Mutating a nanobody against a dinitrogenase cofactor biosynthesis domain

The target is a dinitrogenase iron-molybdenum cofactor biosynthesis domain-containing protein from Thermoplasmata.

Target sequence, possibly one domain of the protein: MKVCIPCESPGGPDAAIATPFEETGVLDYYDVHPDGMFEHTSQMRNCGEATCSDPVDAIVGRKVEVVIVTSLSPSSLMRFHNEGVKVLVTDNPSVRATLDLLASGKLQELTMDRFAELGNNKR

Starting nanobody, numbered sequentially like the target: QVQLVESGGGLVQAGGSLRLSCAASGFTFSDLDFGWYRQAPGKEREFVAAISGRGDSTYYADSVKGRFTISRDNAKNTVYLQMNSLKPEDTAVYYCAVDERDYWRAGGFFDYWGQGTQVTVSS

A model of the two together, with the target as the first chain:
């Protein structure tokens, strides 16, 4: 299973997951195998000195199956879903803790229906 | 003050059509994502359709694909939902929602919601 975890520099399991997703500086890519083993396959630095690349375009271009975020705009979610990319949500900012939650099947999928649930929090 | 006002609901026979409008005021319209949601009595609010700020991306719930079309007119600060081939299961209160791009907001992505407009589809 091909997974992307957008995170803060320098990336890797000890990094924090990017917040907000749309301004992520580092894209870490993993292969997660059926036996539960995973390997960090590549990394892309997404933000330069003064500007960031569009992370959705970068992730879609890598043909990942899953991206893991803390939060995501409706525009970004629409674009991932239109490209067949599943989005999982973590409430833990640690990449390492999030990988453990992924392995135990505890990450929930983010869908447009979840925006109705989450949007009510402002009222 | 941000306001969203839905209109165009009503009673219609199955197979008929309605066009809903969502008039927005109190903010700059042209870069914001909008969605339509609906809630039938005794059910949770569910996603119907979304449109990106530039109108170049749309996304639909499977239950409405091919029958409903979301669109926007930035000159009129209005989002539309054209509903064709209506079925009794489309009966609900329809809500318009907008994301003001609060990148650091936890939880939901749609910040503001309208009061809703009733759509009733009879057999």
């Amino acid at each position: 299973m091909k997974v992307c975890i957008p995170c803060e520099s320098p990336g890797g399991p000890d990094a924090a997951i990017a917040t907000p997703f749309e301004e992520t500086g580092v894209l870490d890519y993993y292969d997660v195998h059926p036996d539960g083993m995973f390997e960090h396959t590549s990394q892309m630095r997404n933000c330069g000195e003064a500007t960031c690349s569009d992370p959705v375009d970068a992730i879609v271009g890598r043909k990942v199956e899953v991206v893991i975020v803390t939060s995501l705009s409706p525009s970004s979610l629409m674009r991932f879903h239109n490209e067949g990319v599943k989005v999982l949500v973590t409430d833990n900012p640690s990449v390492r803790a999030t990988l453990d939650l992924l392995a135990s099947g505890k990450l929930q999928e983010l869908t447009m229906d979840r925006f109705a649930e989450l949007g009510n929090n402002k009222r | 003050q941000v306001q969203l006002v839905e209109s165009g609901g009503g009673l219609v026979q199955a197979g008929g059509s309605l066009r809903l409008s969502c008039a927005a005021s109190g903010f700059t319209f042209s870069d914001l994502d909008f969605g339509w949601y609906r809630q039938a009595p005794g059910k949770e609010r569910e996603f119907v359709a979304a449109i990106s700020g530039r109108g170049d991306s749309t996304y639909y719930a499977d239950s409405v694909k091919g029958r409903f079309t979301i669109s926007r007119d930035n000159a009129k600060n209005t989002v539309y939902l054209q509903m064709n081939s209506l079925k009794p299961e489309d009966t609900a209160v329809y809500y318009c929602a907008v994301d003001e791009r609060d990148y650091w907001r936890a939880g939901g992505f749609f910040d503001y919601w309208g009061q809703g407009t009733q759509v009733t589809v009879s057999s």

Every structure and binding effect described here is a computed prediction, not a measurement.

What does D33N+R105L do to the starting nanobody? It comes out ahead in the prediction and becomes the running best. In CDR1, D33 hydrogen-bonds to target S75 and rests against P74, while the neutral N33 keeps only the P74 contact. In CDR3, R105 grazes target K122, whereas L105 brushes T70, S71 and L110. The pose shifts, bringing binder S52 against target P74, S75 and M78 and taking binder D99 and F110 off P74. Removing a positive charge near a lysine may help, but neither mutation is tested alone.

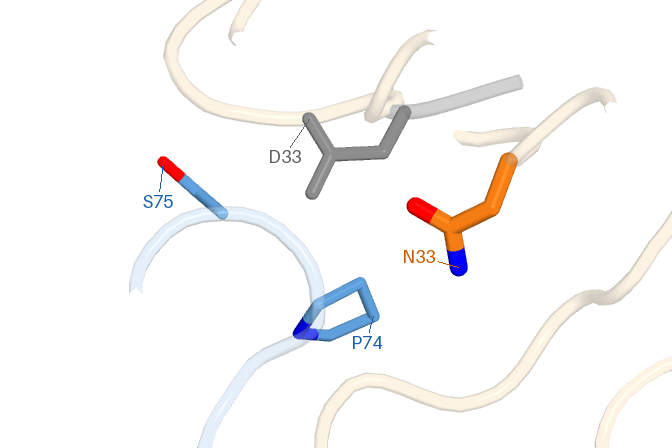
D33N beside target P74 and S75, with the old side chain gray, the new one orange and target residues blue. Only one of the repeated predictions is pictured each time, with dashes for its possible hydrogen bonds; some don't hold up in repeat predictions, and the text doesn't count them.

How does W104D in CDR3 fare? It is predicted to be very harmful, leaving no reliable placement for the nanobody. W104 lies against target P74, L77, M78 and M112, and its backbone hydrogen-bonds to that of L72. A small, charged aspartate is probably a poor substitute for a broad ring on such a greasy patch.

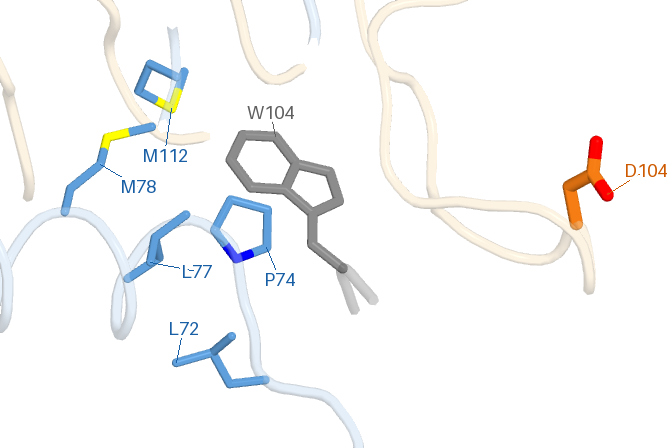
W104D overlaid on the earlier pose, with target L72, P74, L77, M78 and M112.

What about Y59F in CDR2? It is predicted to be harmless but no improvement, so Y59 stays. Phenylalanine keeps tyrosine's contacts with target M78, H81 and M112 and loses the one with N82. The ring seems to matter more than the hydroxyl.

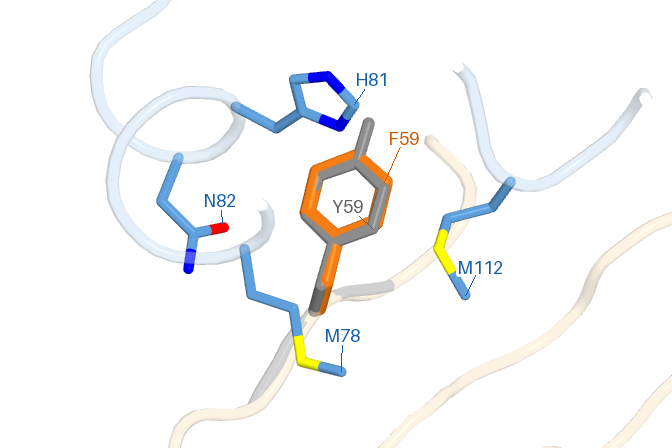
Y59F with target M78, H81, N82 and M112.

How does G107A+G108P+Y112N, all in CDR3, compare? This candidate is far inferior by the score, and its binding mode is uncertain. Binder G107 and Y112 have no stable target contact, and G108 only skims target F115, so lost contacts explain little. The loop may need the backbone freedom of glycine, which proline especially restricts.

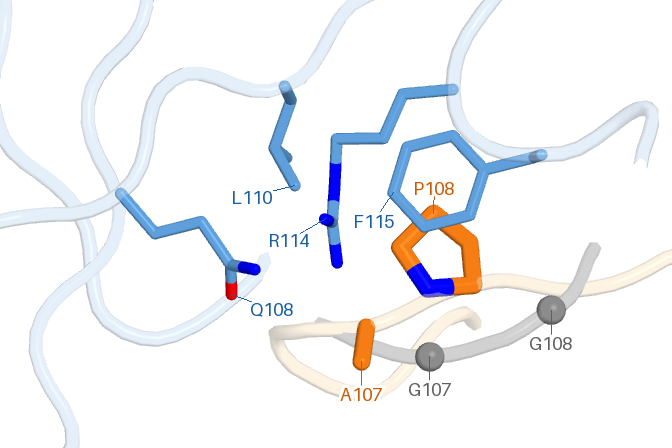
G108P and G107A overlaid on the earlier pose, with target Q108, L110, R114 and F115.

What comes of Y59K+F110W+D111F? It falls far behind in the prediction, without a trustworthy pose. Lysine replaces the ring lying against target M78, H81, N82 and M112. In CDR3, binder F110 only grazes target M112 and L118, and binder D111 has no lasting contact. Putting a charge beside the methionines is a plausible cost, though added bulk in CDR3 could also be responsible.

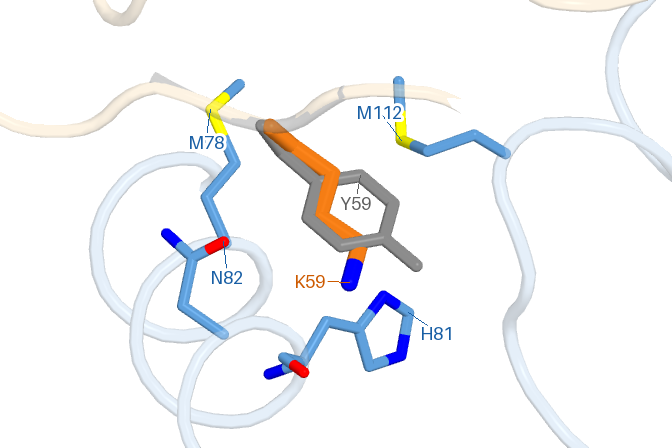
Y59K overlaid on the earlier pose, with target M78, H81, N82 and M112.

Where does R54H+G107M+Y112T land? It is far inferior by the score, with no dependable docking. R54 in CDR2 just brushes target S75, and the other two positions make no steady contact. Binder G107 and Y112 have again changed together in a poor candidate, which suggests that one or both support the shape of CDR3.

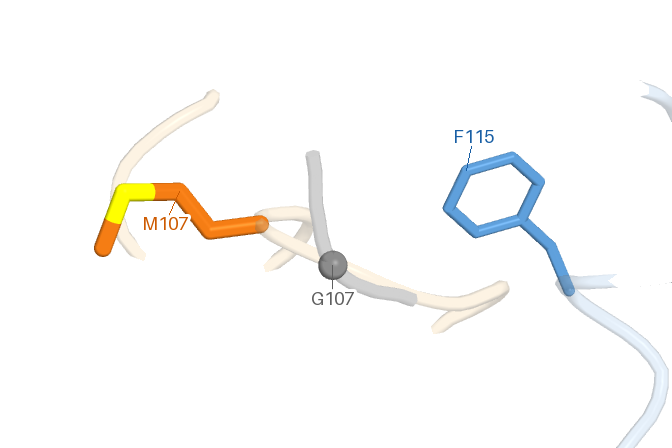
G107M overlaid on the earlier pose, with target F115.

What effect does S57N have in CDR2? The prediction is essentially level, and the running best stands. Asparagine preserves serine's hydrogen bond to target S75 while trading contact with M78 for R79. Either small polar side chain appears to serve at this edge of the target helix.

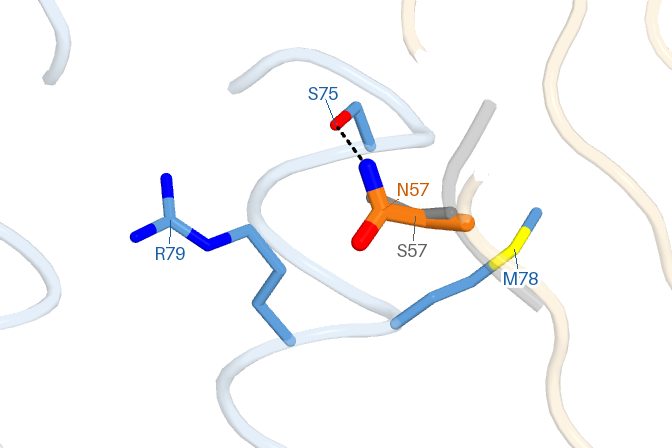
S57N with target S75, M78 and R79.

And S57T+D102R+L105G? This candidate is superior by the score, and all three mutations are carried forward. T57 keeps the hydrogen bond to target S75 and the contact with M78. In CDR3, R102 skims target L72, S73 and P74 just as D102 does, and G105 adds a faint touch on V89 to those on T70, S71 and L110. Such similar contacts neither explain the gain nor single out a mutation.

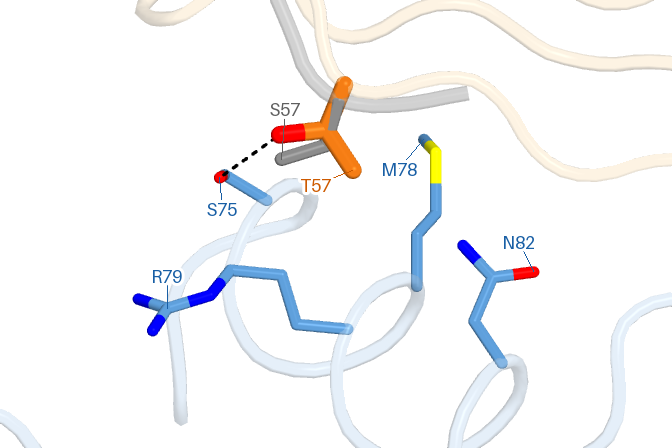
S57T with target S75, M78, R79 and N82.

What happens with A50M+A106Q+G108F? The combination is predicted to be very harmful. In CDR2, A50 sits against target M78, but M50 meets P74 instead. In CDR3, Q106 keeps alanine's contact with target V89, while F108 loses glycine's light touch on A116. The pose shifts, separating binder S52 from target P74 and binder W104 from target M112. The larger side chains may be pushing the nanobody out of a close fit.

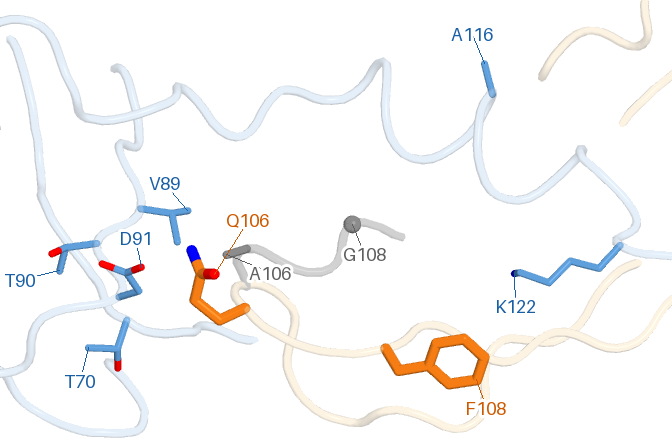
A106Q and G108F with target T70, V89, T90, D91, A116 and K122.

How does R54Q+R102K+F109M perform? It is about even by the score and is not kept. Q54 still grazes target S75, and K102 still grazes L72, S73 and P74. In CDR3, F109 lies against target L77, L110 and M112, whereas M109 touches M112 and R114. Binder A106 also leaves target V89. A flexible hydrophobic side chain seems acceptable at 109, at least in this combination.

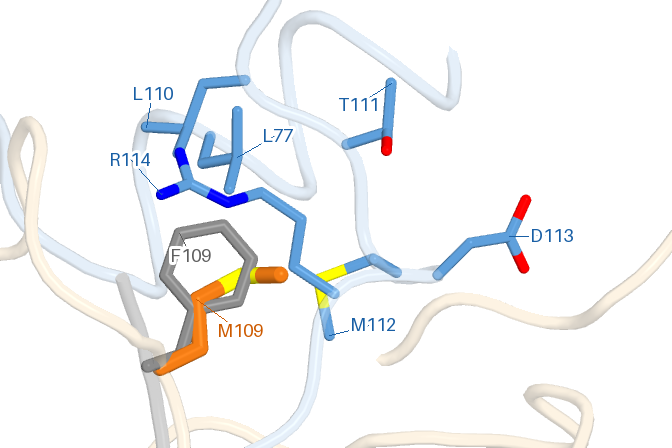
F109M with target L77, L110, T111, M112, D113 and R114.

What does Y103F in CDR3 do? It comes out far behind in the prediction, and no convincing pose emerges. Y103 rests against target P20, E22, L72 and S73, and the mutation removes only its hydroxyl. That group may suit the polar surroundings of E22 and S73, but no hydrogen bond from it to the target is seen, so the contacts do not fully explain the loss.

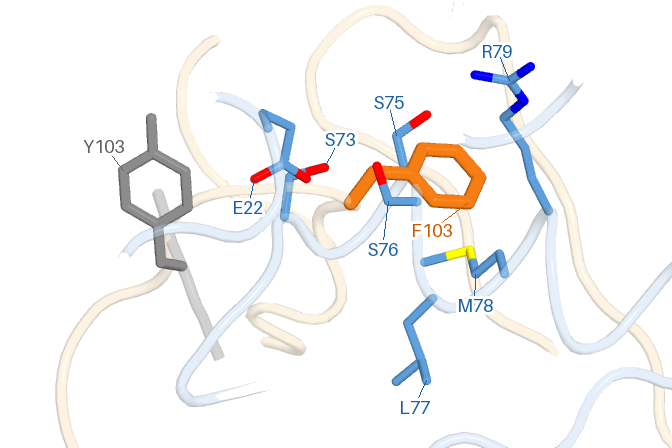
Y103F overlaid on the earlier pose, with target residues including E22, S73 and S75.

What about S52W+Y103F+G107N? This candidate is far inferior by the score. W52 in CDR2 meets target P74, S75 and M78 as serine does, F103 keeps tyrosine's partners, and N107 finds no steady contact. Binder W104 gains target F115, but binder N33 loses target P74, binder A50 loses M78, and binder T57 loses its hydrogen bond to S75. Tryptophan may crowd its neighbors off the helix, although Y103F alone is enough for a large predicted loss.

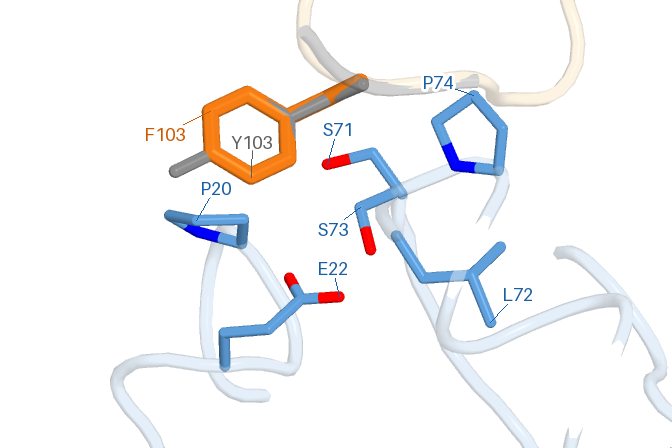
Y103F with target P20, E22, S71, L72, S73 and P74.

How does D99S in CDR3 turn out? It is predicted to be helpful and joins the running best. Neither aspartate nor serine holds a steady target contact, and the only change noted elsewhere is that binder Y59 leaves target N82. The contacts do not account for the gain. Removing a charge at the base of CDR3 may help the loop settle.

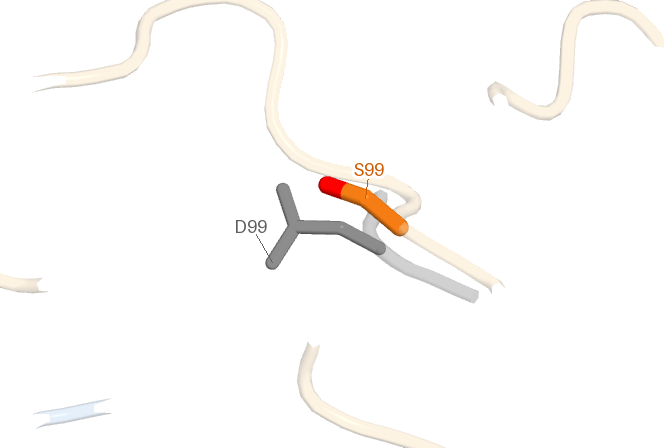
D99S, with no target residue close enough to be drawn.

What is the result of A50L+Y59H+A106I? It comes out far behind in the prediction. L50 trades target M78 for P74. H59 keeps target M112 and hydrogen-bonds to D113 but gives up M78 and H81, while I106 extends from target V89 to T90 and D91. The pose shifts, with framework Y37 and F47 losing their hold on target M112, and binder Y37 and R45 reaching target N120. As with A50M, a larger residue at 50 accompanies a displaced nanobody, though neither candidate isolates it.

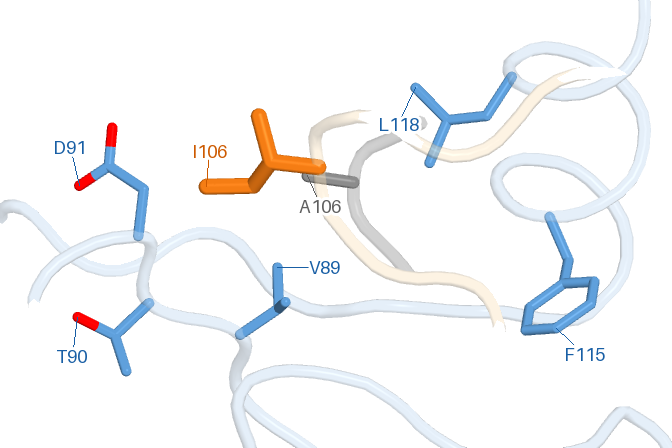
A106I with target V89, T90, D91, F115 and L118.

How does T57D+W104V compare? It is inferior by the score and is not kept. D57 retains the hydrogen bond to target S75 and swaps M78 for R79, much as asparagine does. V104 keeps the backbone hydrogen bond to target L72 but no longer reaches P74, L77, M78 or M112. Binder F109 moves from target L77 and L110 to P74, and binder A106 gains a backbone hydrogen bond to target R114. The missing ring is the likelier cost, since valine is hydrophobic but too short to cover the patch.

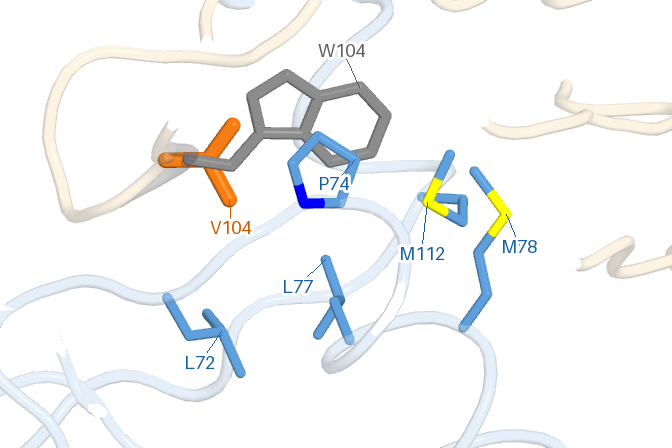
W104V with target L72, P74, L77, M78 and M112.

The best design overall carries D33N+S57T+D99S+D102R+R105G relative to the start. It is far superior to the starting nanobody by the score, and its interface is predicted with confidence.

Final sequence: QVQLVESGGGLVQAGGSLRLSCAASGFTFSDLNFGWYRQAPGKEREFVAAISGRGDTTYYADSVKGRFTISRDNAKNTVYLQMNSLKPEDTAVYYCAVSERRYWGAGGFFDYWGQGTQVTVSS

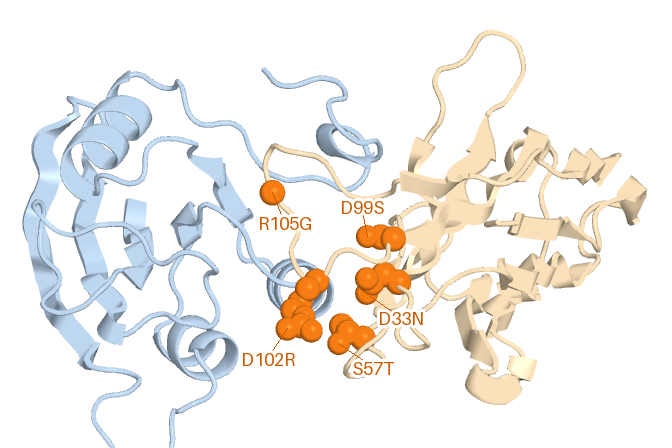
The final complex, with the target pale blue, the binder pale orange and side chains that differ from the start as orange spheres.

The predictions favor a binder that covers the target's hydrophobic patch of P74, L77, M78 and M112 with large rings. That means tryptophan at binder 104, tyrosine or phenylalanine at 59, and phenylalanine, or perhaps methionine, at 109. Binder 103 wants tyrosine, hydroxyl included, beside target P20, E22, L72 and S73, and 57 suits a small polar residue that hydrogen-bonds to target S75. The framework contributes too in the final model: binder Y37 and F47 hold target M112 and D113, binder W113 rests on target A116 and E117, and binder R45 forms a salt bridge with E117.

Around these contacts, the predictions favor serine over aspartate at binder 99 and, less certainly, small residues at 50, 52 and 106 and glycines at 107 and 108. They argue against shrinking or charging W104 and removing the hydroxyl of Y103. Adding bulk at the small positions or replacing binder Y112 also looks risky, though those mutations appear only in combinations.